# Substitutions in a minibinder against an HxsD-like protein

The target is an HxsD-like protein from Negativicutes.

Target sequence: MNDSRDVKKSIMREYPQLLYPRSVIEQAVSDYAHICRIDLQTGPQVTICRFYDSRAPLQLTVQEFSNYLIELINKRGTSCLS

Starting binder: SLEELEKFYKELKEIIKSALKFTQGGVRNKEDFIKFLRKAGKKAALKKSNISDEEFDKVFEKVLEEVEEEIEAIFRSGKFRYFEKN

A model of the two together, with the target as the first chain:
């Protein structure tokens, strides 16, 4: 019963792997572990993230997470070159 | 080839429109978002065809002009940062 309530208050986002590398998503999930719970389901073309149990408003958490992915992607490319 | 370039143009448009769709809720930094789109587009170019950097840049800039207003809307929505990461 508690698991059913958690699922009802979740947000799901799909991240195409062409745009968002899986390794970057995994890093972001780890970095967000103290803020919310994120369940990953990865396929060959899309990574699906389910967000729930957030310390902050869930919609805002998902927006911040998506922006954090962009920051990681941009930084990672630069960092790897140096 | 013109056929490959036209196909890539259509694919790049779909990739960028998809990124705009999945970036619901805004983007805090327009320059970072454009950099992200460029990296994603170049990745697609490397996987799909023999698109030169010059050809890619021309197609990419054209697509950006087509979606400029959508990007501005996403940027305005994303200025708020709720969590501190450091």
């Amino acid at each position: 019963m508690n698991d059913s309530r958690d699922v009802k208050k979740s947000i799901m986002r799909e991240y195409p792997q062409l745009l968002y590398p899986r390794s970057v998503i995994e890093q972001a999930v780890s970095d967000y572990a103290h803020i919310c719970r994120i369940d990953l389901q990865t396929g060959p073309q899309v990574t699906i993230c389910r967000f729930y149990d957030s310390r902050a408003p869930l919609q805002l958490t998902v927006q911040e997470f998506s922006n954090y992915l962009i920051e990681l992607i941009n930084k990672r490319g630069t960092s790897c070159l140096s | 080839s013109l056929e490959e370039l036209e196909k890539f143009y259509k694919e790049l448009k779909e990739i960028i429109k998809s990124a705009l769709k999945f970036t619901q809720g805004g983007v805090r930094n327009k320059e970072d978002f454009i950099k992200f789109l460029r990296k994603a587009g170049k990745k697609a170019a490397l996987k799909k065809s023999n698109i030169s950097d010059e050809e890619f840049d021309k197609v990419f800039e054209k697509v950006l002009e087509e979606v400029e207003e959508e990007i501005e809307a996403i940027f305005r929505s994303g200025k708020f940062r709720y969590f501190e990461k450091n």

Every structure and effect on binding described here is a computed prediction, not a measurement.

## What follows from R to S at position 28, F to Y at 36 and K to T at 85?

Binder R28 forms salt bridges with target E64 and E71, F36 rests against target L19, Y20, I70 and I73, and K85 has no steady partner. The variant ranks far lower and cannot be placed reliably on the target. A hydroxyl may suit that hydrophobic patch poorly, though its effect is not isolated.

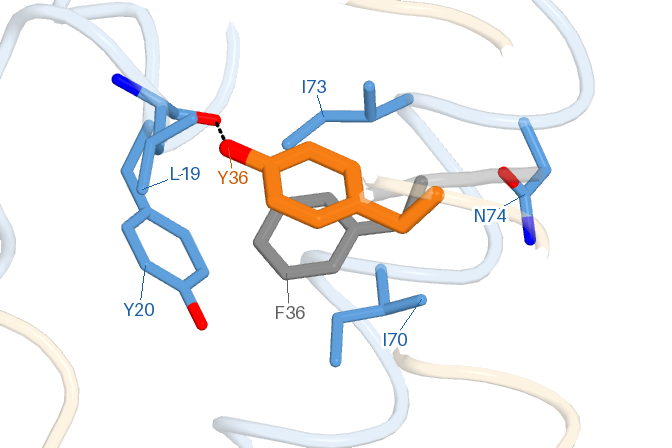
F to Y at position 36, with the old side chain gray, the new one orange, and target L19, Y20, I70 and I73 blue. These views use one predicted model apiece and draw its polar contacts as dashes; the discussion ignores those that don't recur across predictions.

## How do R to Y at position 28 and K to Y at 43 fare?

Besides its salt bridges, binder R28 contacts target N67, while K43 lies against target L18. This is a poorer predicted binder. Y28 touches only target N67, and Y43 adds target L81. Binder Y82 and F83 also lose contacts, so the missing salt bridges need not be the cause.

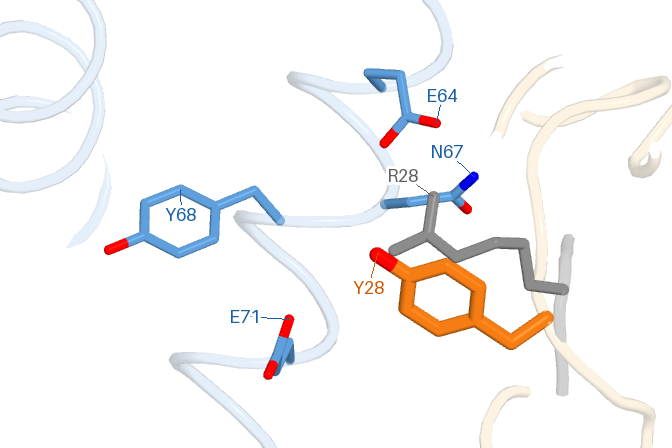
R to Y at position 28, beside target E64, N67 and E71.

## What about S to D at position 18 with F to H at 36?

Binder S18 grazes target P16 and L19, and F36 covers the hydrophobic patch. The predicted effect is strongly negative, and no dependable complex emerges. Histidine may be too polar for the patch, although the new aspartate could share the blame.

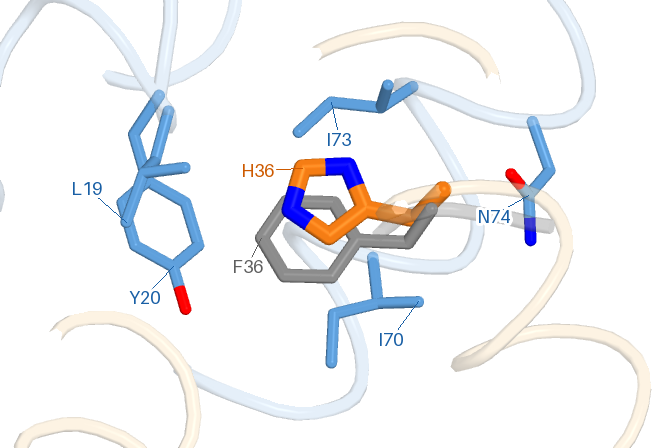
F to H at position 36, among target L19, Y20, I70 and I73.

## What do I to L at position 15 and R to M at 81 change?

Binder I15, in the first helix, meets target L18, and R81 brushes target E64. The pair is predicted to be harmless but is not kept. L15 reaches target L18 and L19, M81 has no stable contact, and binder G26 and Y82 lose contacts. Gains and losses may cancel.

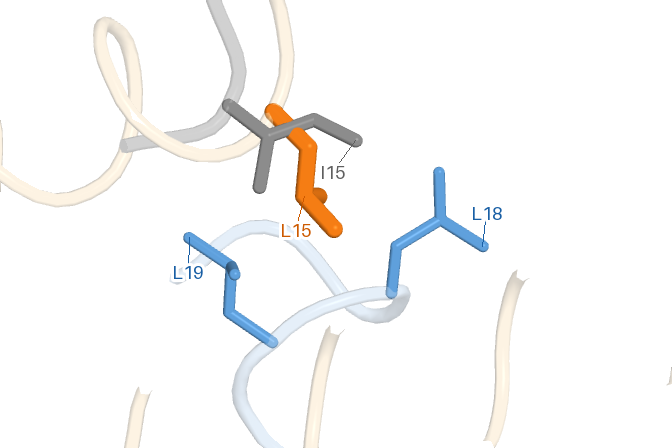
I to L at position 15, beside target L18 and L19.

## What comes of F to L at position 22, T to Q at 23 and E to F at 84?

Binder F22 lies on target E14 and P16, T23 scarcely reaches target Y20, and E84 has no steady partner. The variant ranks far higher and becomes the parent.

L22 settles against target R13, Y15 and Y20. Q23 hydrogen-bonds to target Y20 and the S66 backbone, and F84 meets target I35 and A56. Leucine's shape, glutamine's reach and the added nonpolar contact could all contribute.

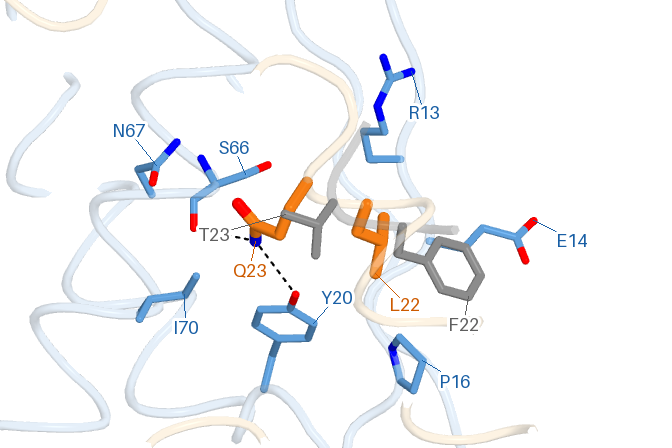
F to L at position 22 and T to Q at 23, near target R13, P16, Y20 and S66.

## How do Q to E at position 23, K to L at 47 and F to L at 83 compare?

Binder Q23 links target Y20 and S66, K47 skims target L18, and F83 contacts target A56, L60, T61 and E64. The ranking is essentially unchanged, and the parent stays. E23 hydrogen-bonds to target Y20 and N67, perhaps offsetting the smaller L83, which retains only target L60. L47 remains peripheral.

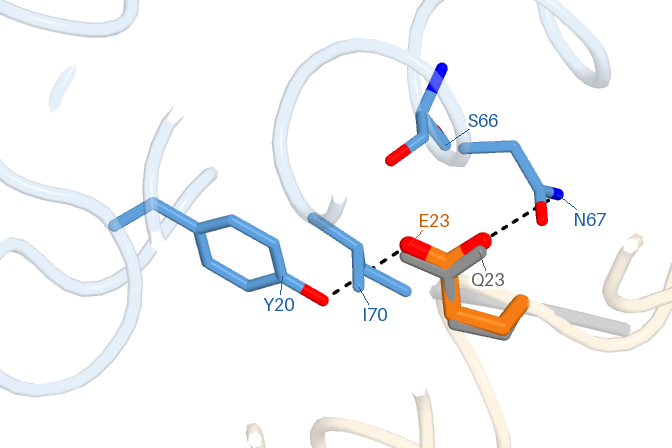
Q to E at position 23, near target Y20, S66 and N67.

## What happens with S to Q at position 18, R to D at 28 and K to L at 47?

Binder S18 and K47 sit at the interface's edge, while R28 pairs with target E64 and has a backbone hydrogen bond to target N67. The combination is predicted to be helpful and is carried forward. All three new residues touch the target only lightly and the salt bridge disappears, so the contacts do not explain the gain.

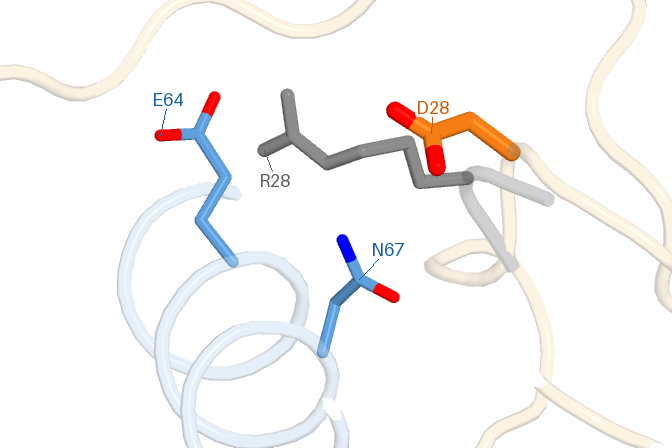
R to D at position 28, beside target E64 and N67.

## What results from V to A at position 27, F to R at 33 and K to N at 35?

Binder V27 grazes target N67, while F33 and K35, in the second helix, lean on target I70 and N74 respectively. This is a much poorer predicted binder. R33 and N35 hydrogen-bond to target N67 and N74, but binder Q23 loses target S66. Placing a charge against nonpolar target I70 may cost more than the new bonds return.

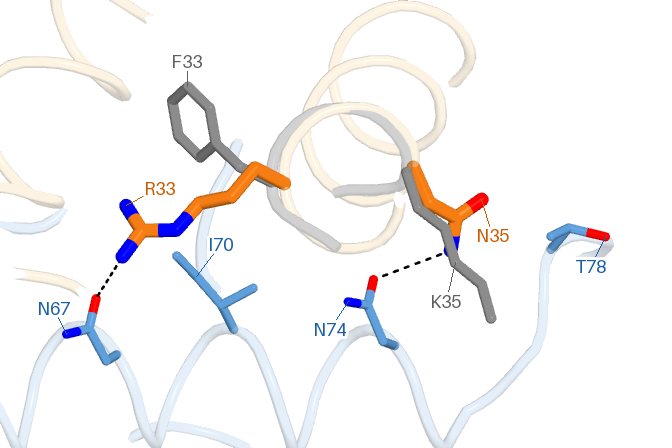
F to R at position 33 and K to N at 35, near target N67, I70 and N74.

## And V to A at position 27 with D to F at 32 and R to V at 76?

Binder V27 brushes target N67, D32 has a backbone hydrogen bond to target N74, and R76 makes no lasting contact. The variant ranks lower. F32 keeps that bond and lies against target E71 and N74, while A27 gains a backbone bond to target N67. These added contacts leave the decline unexplained.

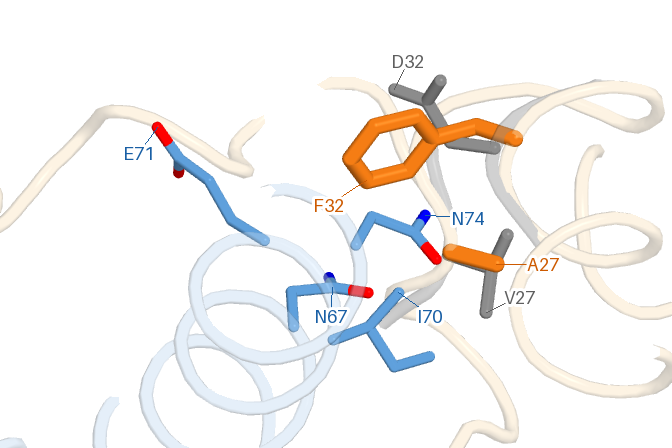
D to F at position 32 and V to A at 27, near target N67, E71 and N74.

## What do Q to M at position 23 and F to Y at 80 do?

Binder Q23 hydrogen-bonds to target Y20 and S66, and F80 touches target L60 and E64. The predicted effect is neutral, so neither substitution is kept. M23 fits against target S66, N67 and I70 without hydrogen bonds, and Y80 disengages. Methionine's packing and gains elsewhere may compensate.

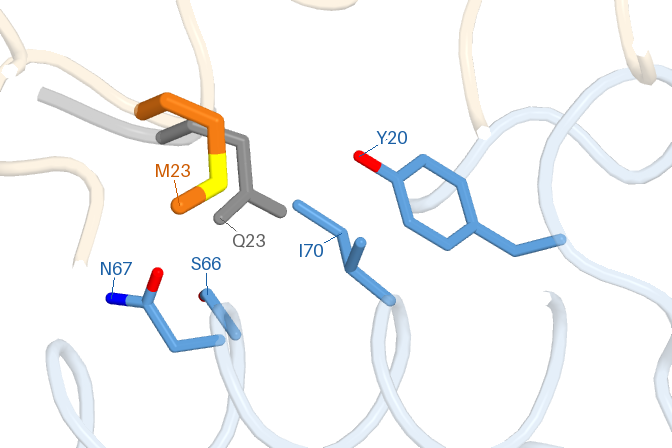
Q to M at position 23, near target Y20, S66, N67 and I70.

## Where do Q to E at position 24 and K to N at 39 lead?

Binder Q24 just reaches target Q63, and K39 skims target I73, N74, G77 and T78. The variant is a better predicted binder and becomes the parent. Neither new residue makes much contact, but binder A19 gains target L19, and F80 trades target L60 for Q63 and N67. The benefit may be indirect.

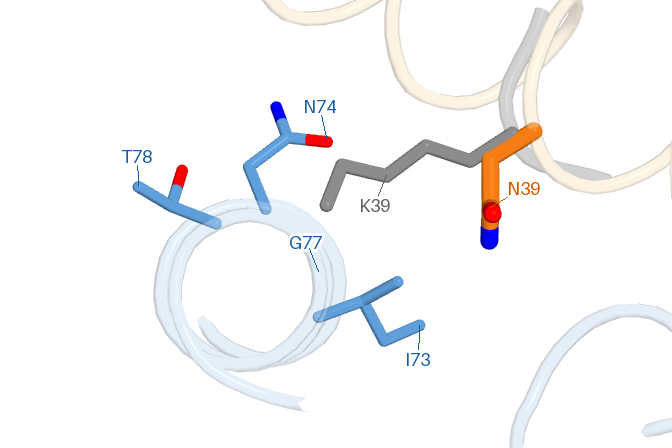
K to N at position 39, near target I73, N74, G77 and T78.

## What about Q to N at position 23, F to S at 33 and L to D at 47?

Binder Q23 bonds to target Y20 and S66 and, like F33, touches target I70. L47 grazes target L18. The set is predicted to be very harmful, leaving no trustworthy binding arrangement. Shortening both 23 and 33 plausibly uncovers target I70.

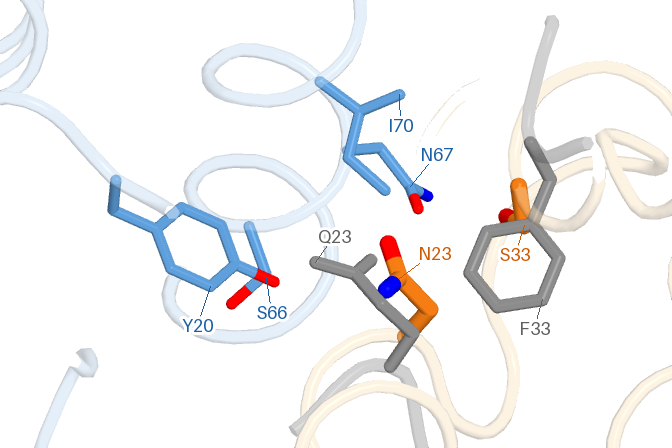
Q to N at position 23 and F to S at 33, near target Y20, S66 and I70.

## How do L to F at position 22 and L to I at 47 turn out?

Binder L22 nestles among target R13, Y15, P16 and Y20, and L47 brushes target L18. The variant ranks far lower. F22 loses target R13 and Y15 while gaining L19, and I47 stays marginal. The ring probably fits this site less well than branched leucine.

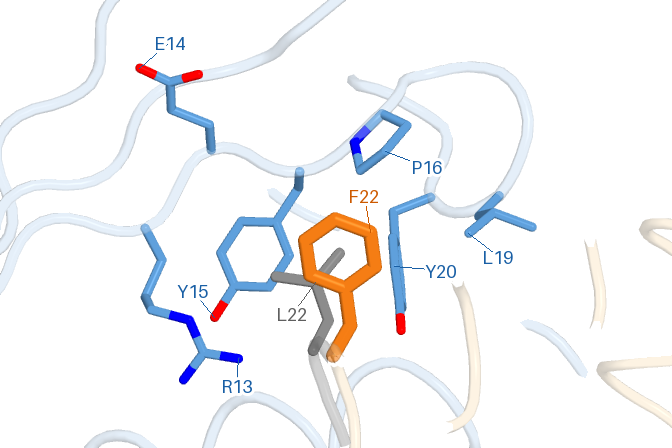
L to F at position 22, among target R13, Y15, P16 and Y20.

## What follows from A to G at position 19, D to E at 32 and F to H at 83?

Binder A19 touches target L19, D32 bonds to target N74, and F83 spans target I35, A56, L60, T61 and E64. The predicted effect is negative. E32 adds a hydrogen bond to target N74, but G19 hardly makes contact and H83 has no steady partner. Lost nonpolar packing is a likely cause.

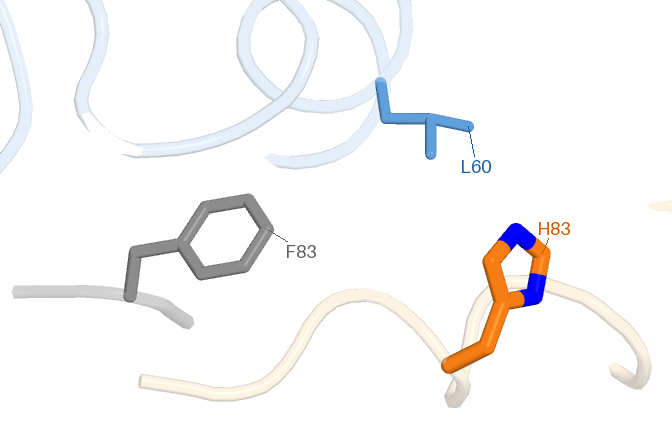
F to H at position 83 near target L60, with the old binder laid onto the new pose.

## What comes of K to S at position 43, Y to M at 82 and F to A at 84?

Binder K43 meets target L18. Y82 rests on target E64, Y68 and E71 and hydrogen-bonds to target N67 and E71, while F84 lies against target D31, Y32 and Y68. The result is a far poorer predicted binder.

S43 makes only glancing contact, M82 sits on target I35 and E64 without hydrogen bonds, and A84 keeps only target Y32. Removing both rings probably loosens the binder's tail.

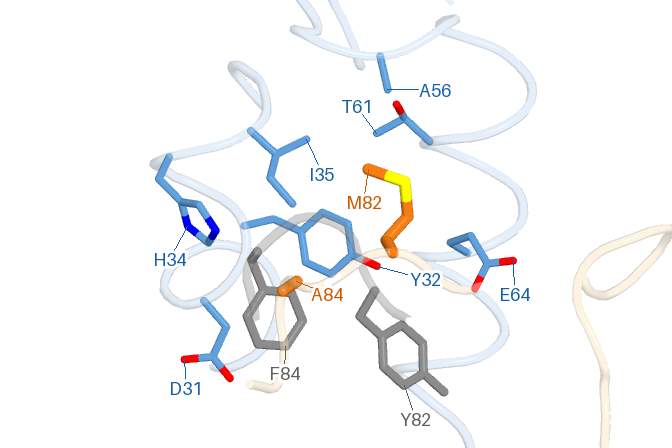
Y to M at position 82 and F to A at 84, near target D31, Y32, I35 and E64.

## How do A to S at position 40 and F to W at 83 fare?

Binder A40 touches target L19, and F83 fills the site around target I35, A56 and L60. The predicted effect is strongly negative. S40 adds a hydrogen bond to the target L19 backbone, but W83 retains only target A56. Tryptophan may be too bulky, though serine could also disturb nearby packing.

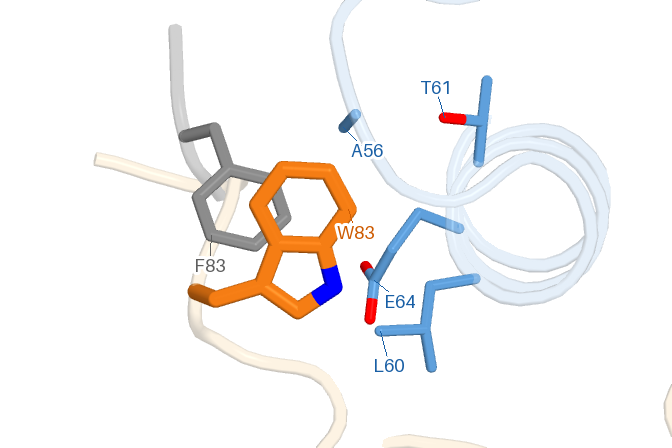
F to W at position 83 near target A56, L60, T61 and E64, with the old binder laid onto the new pose.

## What happens with K to F at position 43 and F to I at 84?

Binder K43 leans on target L18, and F84 on target D31, Y32 and Y68. The variant ranks much lower. F43 adds target C80 and L81, I84 loses target D31, and binder A19 and A40 both lose target L19. The new ring may displace the helices, or isoleucine may suit the target's tyrosines less well.

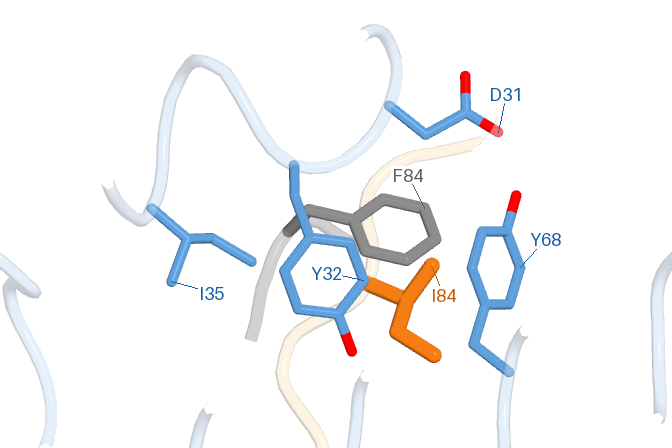
F to I at position 84, near target D31, Y32 and Y68.

## Which design ranks highest, and what does this target want?

The best design is a far better predicted binder than the start, with a confidently modelled interface. It carries S to Q at position 18, F to L at 22, T to Q at 23, Q to E at 24, R to D at 28, K to N at 39, K to L at 47 and E to F at 84.

Final binder: SLEELEKFYKELKEIIKQALKLQEGGVDNKEDFIKFLRNAGKKAALLKSNISDEEFDKVFEKVLEEVEEEIEAIFRSGKFRYFFKN

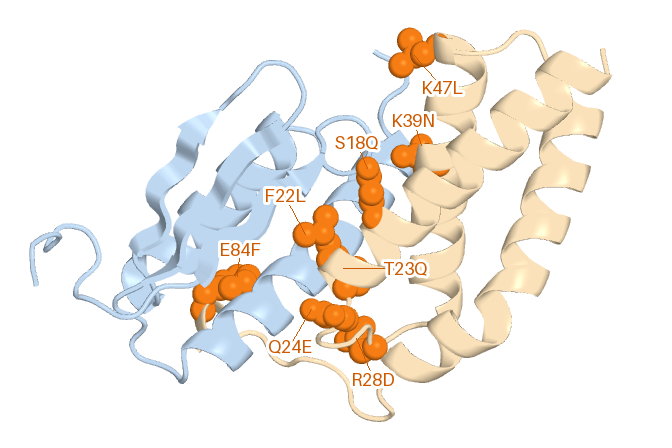
The final complex, with the target pale blue, the binder pale orange and the substituted side chains as orange spheres.

Because substitutions come in groups, preferences at single positions are inferences. On the binder's helices, the predictions favor nonpolar cover for target L19, Y20, I70 and I73: leucine at 22, phenylalanine at 33 and 36, and small alanines at 19 and 40. Position 23 suits a long side chain that reaches target S66 and I70, with glutamate and methionine apparently tolerated in place of glutamine.

In the binder's tail, they favor aromatic residues: Y82 hydrogen-bonding to target N67 and E71, F83 among target I35, A56 and L60, and F84 against target Y32 and Y68. A salt bridge from binder position 28 appears dispensable.

They disfavor variants with polar replacements at binder positions 33 or 36, rings at 22 or 43, histidine or tryptophan at 83, or no ring at 82 or 84. Extra hydrogen bonds or contacts are no assurance of a higher rank, especially when existing packing is lost.